# Designing a minibinder for phosphopantothenoylcysteine decarboxylase

The target is phosphopantothenoylcysteine decarboxylase from Malvoideae.

Target sequence: MAHPEPQYVQRGKVPMDPPRRKPRILLGACGCVAAVQFASICHCFSEWAEVKAVATPASLHFIDIESLPDNVDLYTDRHEWSCWERGGDNVLHIELYRWADLMVIAPLSANTLAKIAGGICDNLLTCIVRAWDYSKPMFIAPGMNTFTWRNPFTEKHLMLVDELGVSFIPGDDAMAEPTEIHSTVRLYLESRPLPD

Starting binder: MLFRGQNAEDFAAMAAVLYRLLRAALAEDDSEEISVIAVLTRRLIEVIEEELRNNGSLSDESKAIMREVIADLREFADMIEEYRRRQ

The predicted pose of the binder on its target:
Amino acid sequence: MAHPEPQYVQRGKVPMDPPRRKPRILLGACGCVAAVQFASICHCFSEWAEVKAVATPASLHFIDIESLPDNVDLYTDRHEWSCWERGGDNVLHIELYRWADLMVIAPLSANTLAKIAGGICDNLLTCIVRAWDYSKPMFIAPGMNTFTWRNPFTEKHLMLVDELGVSFIPGDDAMAEPTEIHSTVRLYLESRPLPD
Amino acid sequence: MLFRGQNAEDFAAMAAVLYRLLRAALAEDDSEEISVIAVLTRRLIEVIEEELRNNGSLSDESKAIMREVIADLREFADMIEEYRRRQ
Repeated sequence: MAHPEPQYVQRGKVPMDPPRRKPRILLGACGCVAAVQFASICHCFSEWAEVKAVATPASLHFIDIESLPDNVDLYTDRHEWSCWERGGDNVLHIELYRWADLMVIAPLSANTLAKIAGGICDNLLTCIVRAWDYSKPMFIAPGMNTFTWRNPFTEKHLMLVDELGVSFIPGDDAMAEPTEIHSTVRLYLESRPLPD
Repeated sequence: MLFRGQNAEDFAAMAAVLYRLLRAALAEDDSEEISVIAVLTRRLIEVIEEELRNNGSLSDESKAIMREVIADLREFADMIEEYRRRQ
């Protein structure tokens, strides 16, 4: 026997919206072991969203670049430097955050968390976060182990970042699973209209 | 905190999406997707309960909507437990 639909769904409380464009999602990876899962995260999102990726220099040690989806461009500090050398007027980190409807940093390392909490912007990813328009959602999935999580500095830095309005996707002993990260963000996006 | 800045109507919309995903996953017998939906359901309940407890600015109307959403999310959890017993 089928379960009845919730009352608010049956009443048409949430009317059918017109077709939406694909959301534009900026995915960031920091330098920790959890970044071995970054390609899986990119694959999950690229099936239903436009995805651009940003990687810290340290994260490149862990990311399997060849396993990234073909339709996902990966941006690094070298790309920002290359734009300058060609005499480009645009700043890459500004172009990326203006393009994005939403940012997800997965994994977030303890080192990058500390930089973000302190307002340091010394690489492409941290410059995006420093310049970010916080009327747009930002999600973080920490890639830290249990030992690092118990650290008082980590707790203080998470509190500071929380005050910016950043959403925290918790894991148990490690980073949340790629499917959980993807499904959490998709639930958020499918429940609301895209910004203009 | 997860899902910062959501109002009662936002939570209701999230529950509606979650119900649609649950119905589809049950129809497809997709146990991995059902497990993900179980986690999201539990977390959304926790987020809404925390908002009810901590936000003194909520209107009586908003609180009523949020409590109704929690009741429906608990129904989703019951549907998932029923599915698991049949496995």

All structures and binding effects here are computed, and only experiments could confirm them.

## Round 1: What does L21Y do?

Result: Computed binding goes up, and this becomes the running best. In binder helix 1, Leu21 has no lasting target contact. Tyrosine reaches farther, packing against the target's Leu187 and hydrogen-bonding to Glu190. Its ring and hydroxyl plausibly suit these neighboring nonpolar and acidic residues.

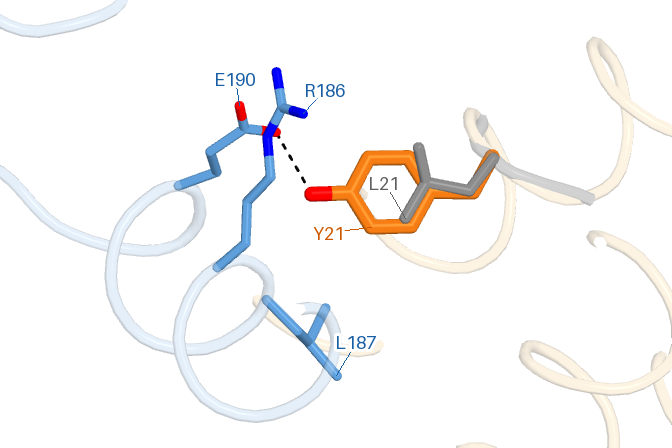
L21Y near target Arg186, Leu187 and Glu190, with the old side chain gray, the new one orange and the target's residues blue. Each close-up shows one of several predicted models, with close polar atoms joined by dashes; the discussion ignores those that don't recur across predictions.

## Round 2: How do R23Q and F76Y fare together?

Result: The pair ranks higher and is kept. Binder position 23, in helix 1, makes no persistent contact either way, while position 76, in helix 3, loses its packing on target Pro6. The binder shifts, but the contacts do not explain the gain.

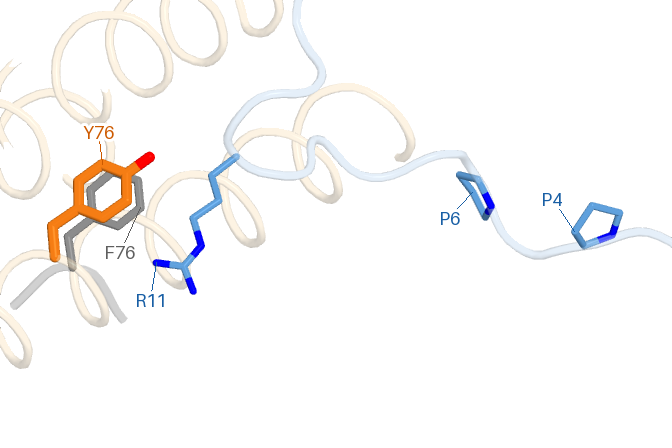
F76Y near target Pro4, Pro6 and Arg11.

## Round 3: What comes of E68D and E75Q?

Result: The ranking is about level, so the running best stays. One acid shortens and another becomes an amide, both in binder helix 3. The pose moves, but neither position engages the target consistently before or after.

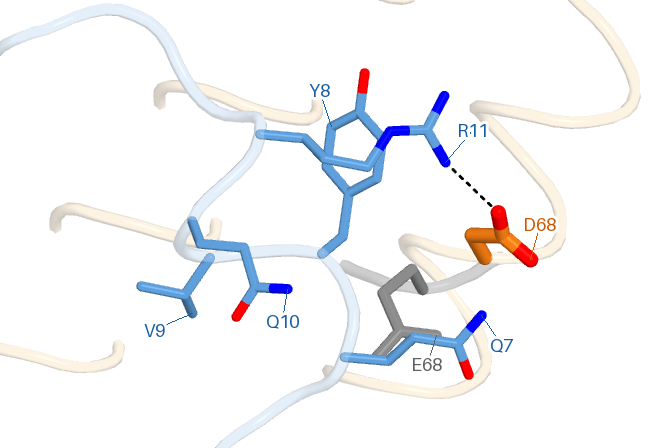
E68D beside target residues Gln7 through Arg11.

## Round 4: What is the effect of V39N?

Result: Computed binding holds steady, and the change is set aside. In binder helix 2, Asn39 hydrogen-bonds to target Glu180, where valine only packed, and the binder repositions. A neutral hydrogen bond here may barely repay the cost of displacing water.

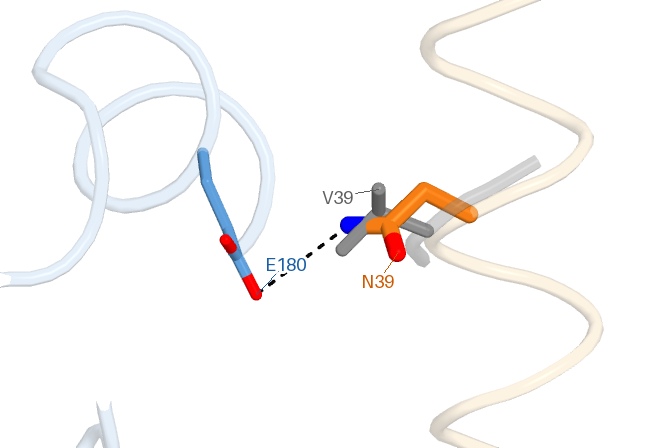
V39N beside target Glu180.

## Round 5: How does R43I compare?

Result: It is predicted to diminish binding and is dropped. From binder helix 2, Arg43 lies against target Pro170, hydrogen-bonds to its backbone and forms a salt bridge with Glu180. Short, nonpolar isoleucine retains none of this, which probably explains the decline.

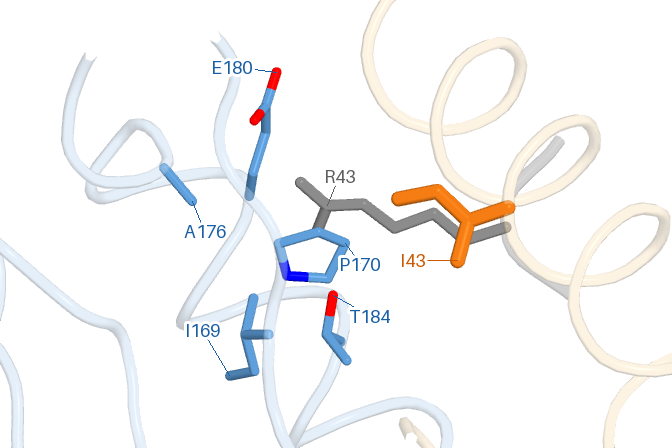
R43I near target Ile169, Pro170, Ala176, Glu180 and Thr184.

## Round 6: What happens with F3H?

Result: The variant ranks far lower and is discarded. In the binder's N-terminal loop, Phe3 nestles against target Phe139, Thr184 and Tyr188, with a backbone hydrogen bond to Ser167. With histidine, no reliable pose emerges. A smaller, polar ring likely fits this largely hydrophobic site poorly.

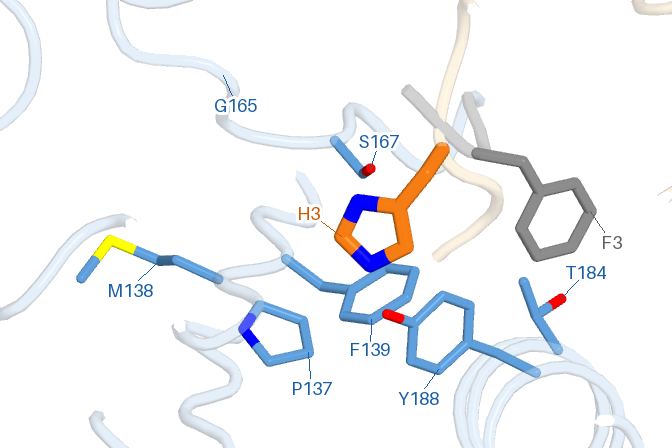
F3H overlaid on the earlier design's pose, with target residues including Phe139, Ser167, Thr184 and Tyr188.

## Round 7: What does L2I bring?

Result: It is inferior by the score, so leucine stays. In the same binder loop, Leu2 touches target Phe139, Ile169 and Thr184. Isoleucine trades Phe139 for Phe168, and binder Phe3 also loses Phe139. Since the two side chains are isomers, shape appears to matter here.

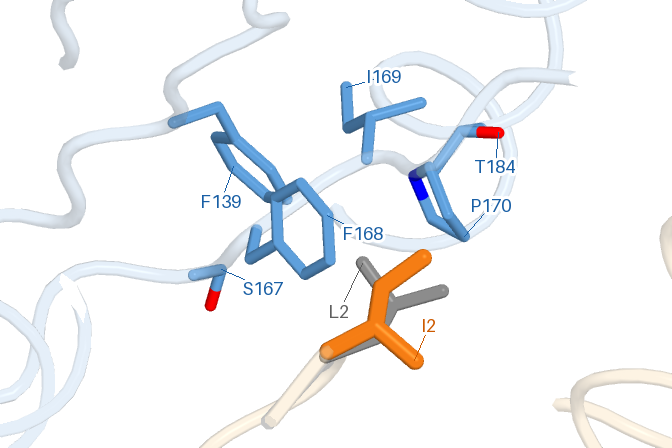
L2I near target Phe139, Phe168, Ile169 and Thr184.

## Round 8: Where do R4K and Y21L lead?

Result: Computed binding goes down, and neither is kept. In the binder loop, Lys4 preserves arginine's salt bridge to target Asp162 but loses the hydrogen bond to that residue's backbone. Binder Leu21 gives up tyrosine's contact with target Leu187 and only grazes Glu190. The pose shifts too. Round 1 suggests that losing tyrosine contributes, leaving lysine's own effect uncertain.

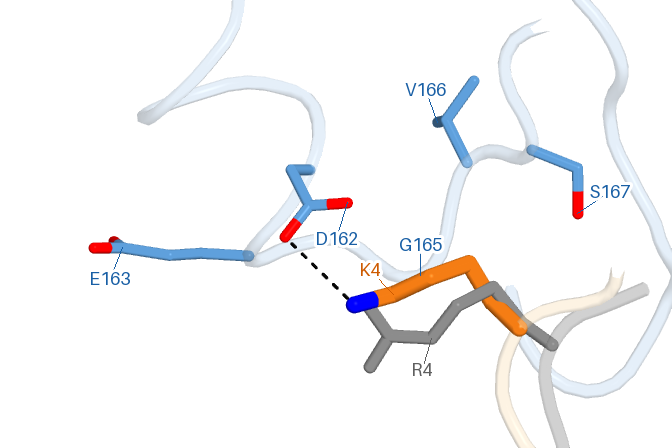
R4K near target Asp162, Gly165 and Ser167.

## Round 9: What follows from V36L and V39K?

Result: Together they are predicted to stabilize the complex, giving a new running best. In binder helix 2, Leu36 packs against target Thr179, Glu180 and Ser183, which valine only brushed. Lys39 adds a salt bridge to Glu180. As the binder resettles, its Asp72 also hydrogen-bonds to target Tyr8. Longer reach and complementary charge could both help, but their shares are unknown.

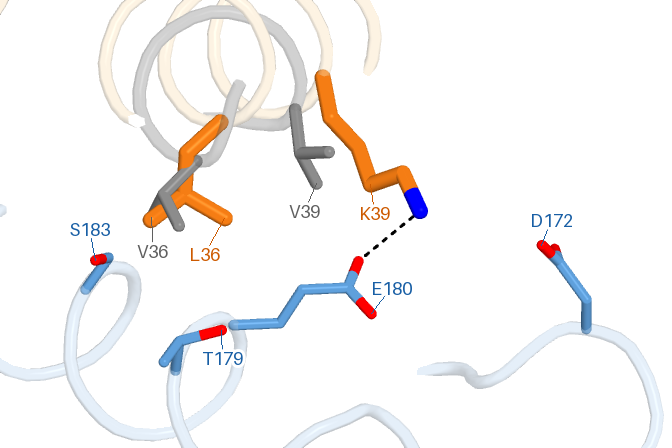
V36L and V39K near target Asp172, Thr179, Glu180 and Ser183.

## Round 10: How does R4G fare?

Result: It ranks lower and is not adopted. The binder's Arg4 pairs with target Asp162 and rests along Gly165 and Ser167. Glycine keeps only a faint contact with Ser167. Losing the side chain, and perhaps loosening the loop, would account for the drop.

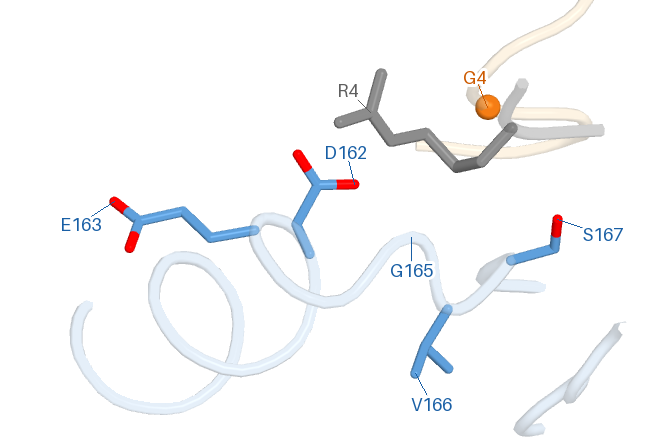
R4G near target Asp162, Gly165 and Ser167.

## Round 11: What do R4E and Q6R do?

Result: Computed binding falls sharply, and both are rejected. In the binder loop, Glu4 replaces a salt bridge with a negative charge beside target Asp162. Binder Arg6 still touches target Tyr188, but sets a positive charge near Arg192, to which glutamine hydrogen-bonded. Repulsion at either site or both is the likely cause.

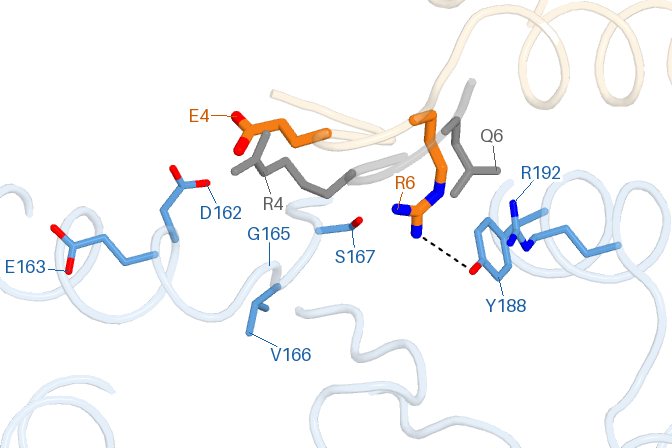
R4E and Q6R near target Asp162, Ser167, Tyr188 and Arg192.

## Round 12: What about E9K and E75Y?

Result: The score is essentially unchanged, and the running best stands. Binder position 9, in helix 1, has no regular target contact with either charge. In helix 3, Tyr75 still packs on target His3 but lacks the hydrogen bond that glutamate makes in the running best, apparently a dispensable one.

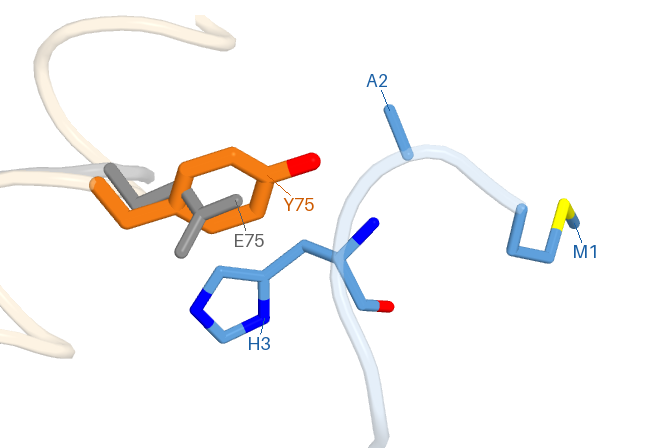
E75Y near target Met1, Ala2 and His3.

## Round 13: How do R4T and Y19F compare?

Result: The pair is predicted to destabilize the complex and is dropped. Binder Thr4 hydrogen-bonds to target Asp162 and the Val166 backbone but cannot form a salt bridge. In binder helix 1, Phe19 loses tyrosine's packing on target His3 and Pro4, scarcely reaching Glu5. Either loss could be responsible.

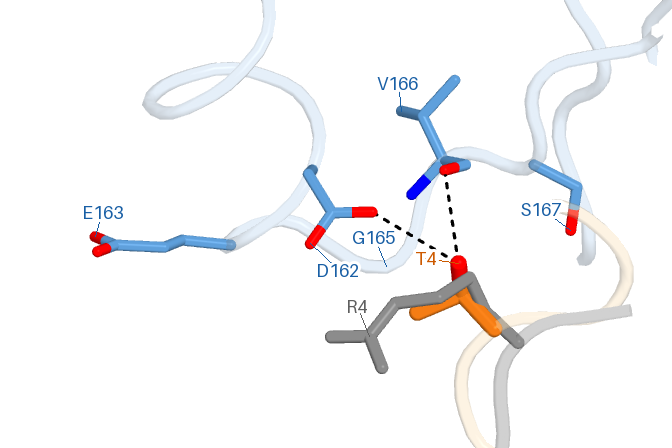
R4T near target Asp162, Gly165, Val166 and Ser167.

## Round 14: What comes of I37T and E50H?

Result: This design is superior by the score and becomes the running best. Neither position, both in binder helix 2, holds a target contact before or after, and binder Asp72 loses its hydrogen bond to target Tyr8. The contacts leave this improvement unexplained.

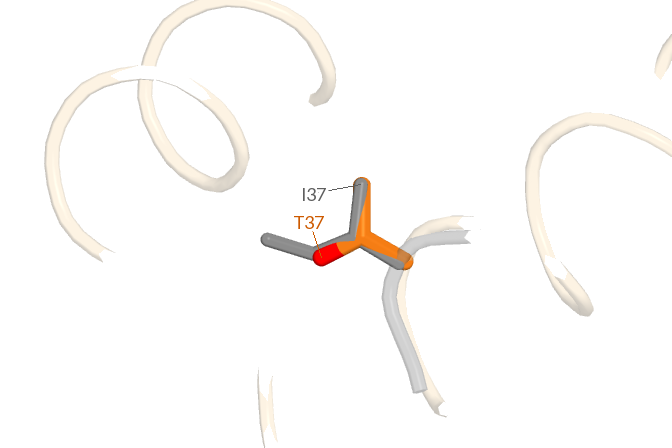
I37T, with no target residue close enough to be drawn.

## Round 15: What happens with Y21K and K39V?

Result: The variant ranks lower, so both changes are discarded. Binder Lys21 forms a salt bridge with target Glu190, but loses the Leu187 packing and approaches the like-charged Arg186. Binder Val39 forfeits lysine's salt bridges to target Asp172 and Glu180. Both positions plausibly become poorer matches for their surroundings.

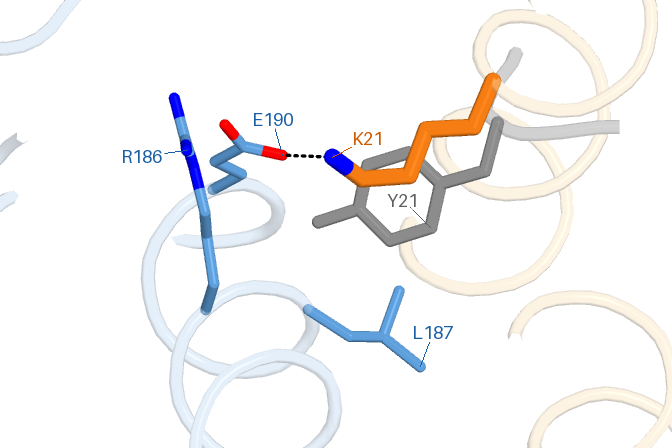
Y21K near target Arg186, Leu187 and Glu190.

## Round 16: What does L36I do?

Result: Computed binding stays about the same, and leucine is retained. Binder Leu36 packs on target Thr179 and Glu180, whereas isoleucine only skims Thr179 and Ser183. Binder Glu68 also loses a salt bridge to target Arg11. Close packing at position 36 seems not to be critical.

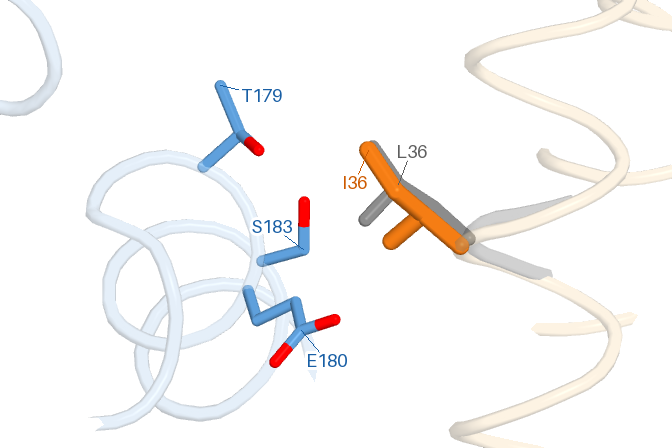
L36I near target Thr179, Glu180 and Ser183.

## Round 17: How do F3L and R43S fare?

Result: They are predicted to diminish binding greatly and are left out. Binder Leu3 loses phenylalanine's packing on target Phe139, Thr184 and Tyr188, and binder Ser43 no longer reaches target Pro170. The binder's Met1 and Leu2 shed contacts too. Rounds 5 and 6 suggest that both changes could contribute.

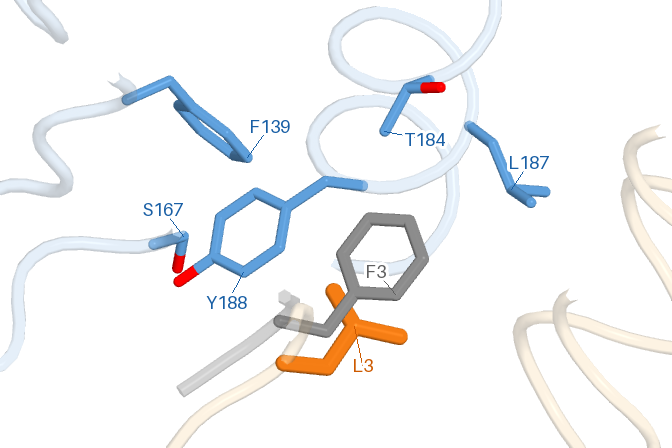
F3L near target Phe139, Ser167, Thr184, Leu187 and Tyr188.

## What does this target want from a binder?

The best design overall comes from round 14 and carries L21Y, R23Q, V36L, I37T, V39K, E50H and F76Y. It ranks far higher than the start, and its interface is predicted with confidence.

Final binder: MLFRGQNAEDFAAMAAVLYRYLQAALAEDDSEEISLTAKLTRRLIEVIEHELRNNGSLSDESKAIMREVIADLREYADMIEEYRRRQ

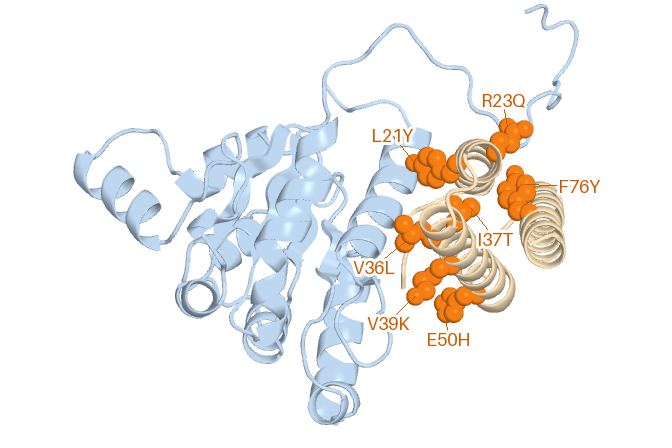
The whole final complex, with the target pale blue, the binder pale orange and side chains that differ from the start as orange spheres.

In the binder's N-terminal loop, the predictions favor leucine at position 2 and phenylalanine at 3, packed around target Phe139 and Thr184. They also favor arginine at 4, facing target Asp162. Binder Gln6 offers a neutral partner for target Arg192, although it is never tested alone.

In binder helix 1, tyrosine is preferred at 21, where it meets both Leu187 and Glu190 of the target. Binder Met14 and Val17 pack alongside it but remain untested. In helix 2, the predictions favor arginine at 43, reaching the target's Pro170 backbone. With less certainty, they support lysine at 39, near target Asp172 and Glu180. Binder position 36 accepts leucine or isoleucine.

The predictions argue against smaller or polar replacements for binder Phe3, isoleucine at 2, and short side chains at 4 or 43. They also discourage placing like charges beside target Asp162, Arg186 or Arg192.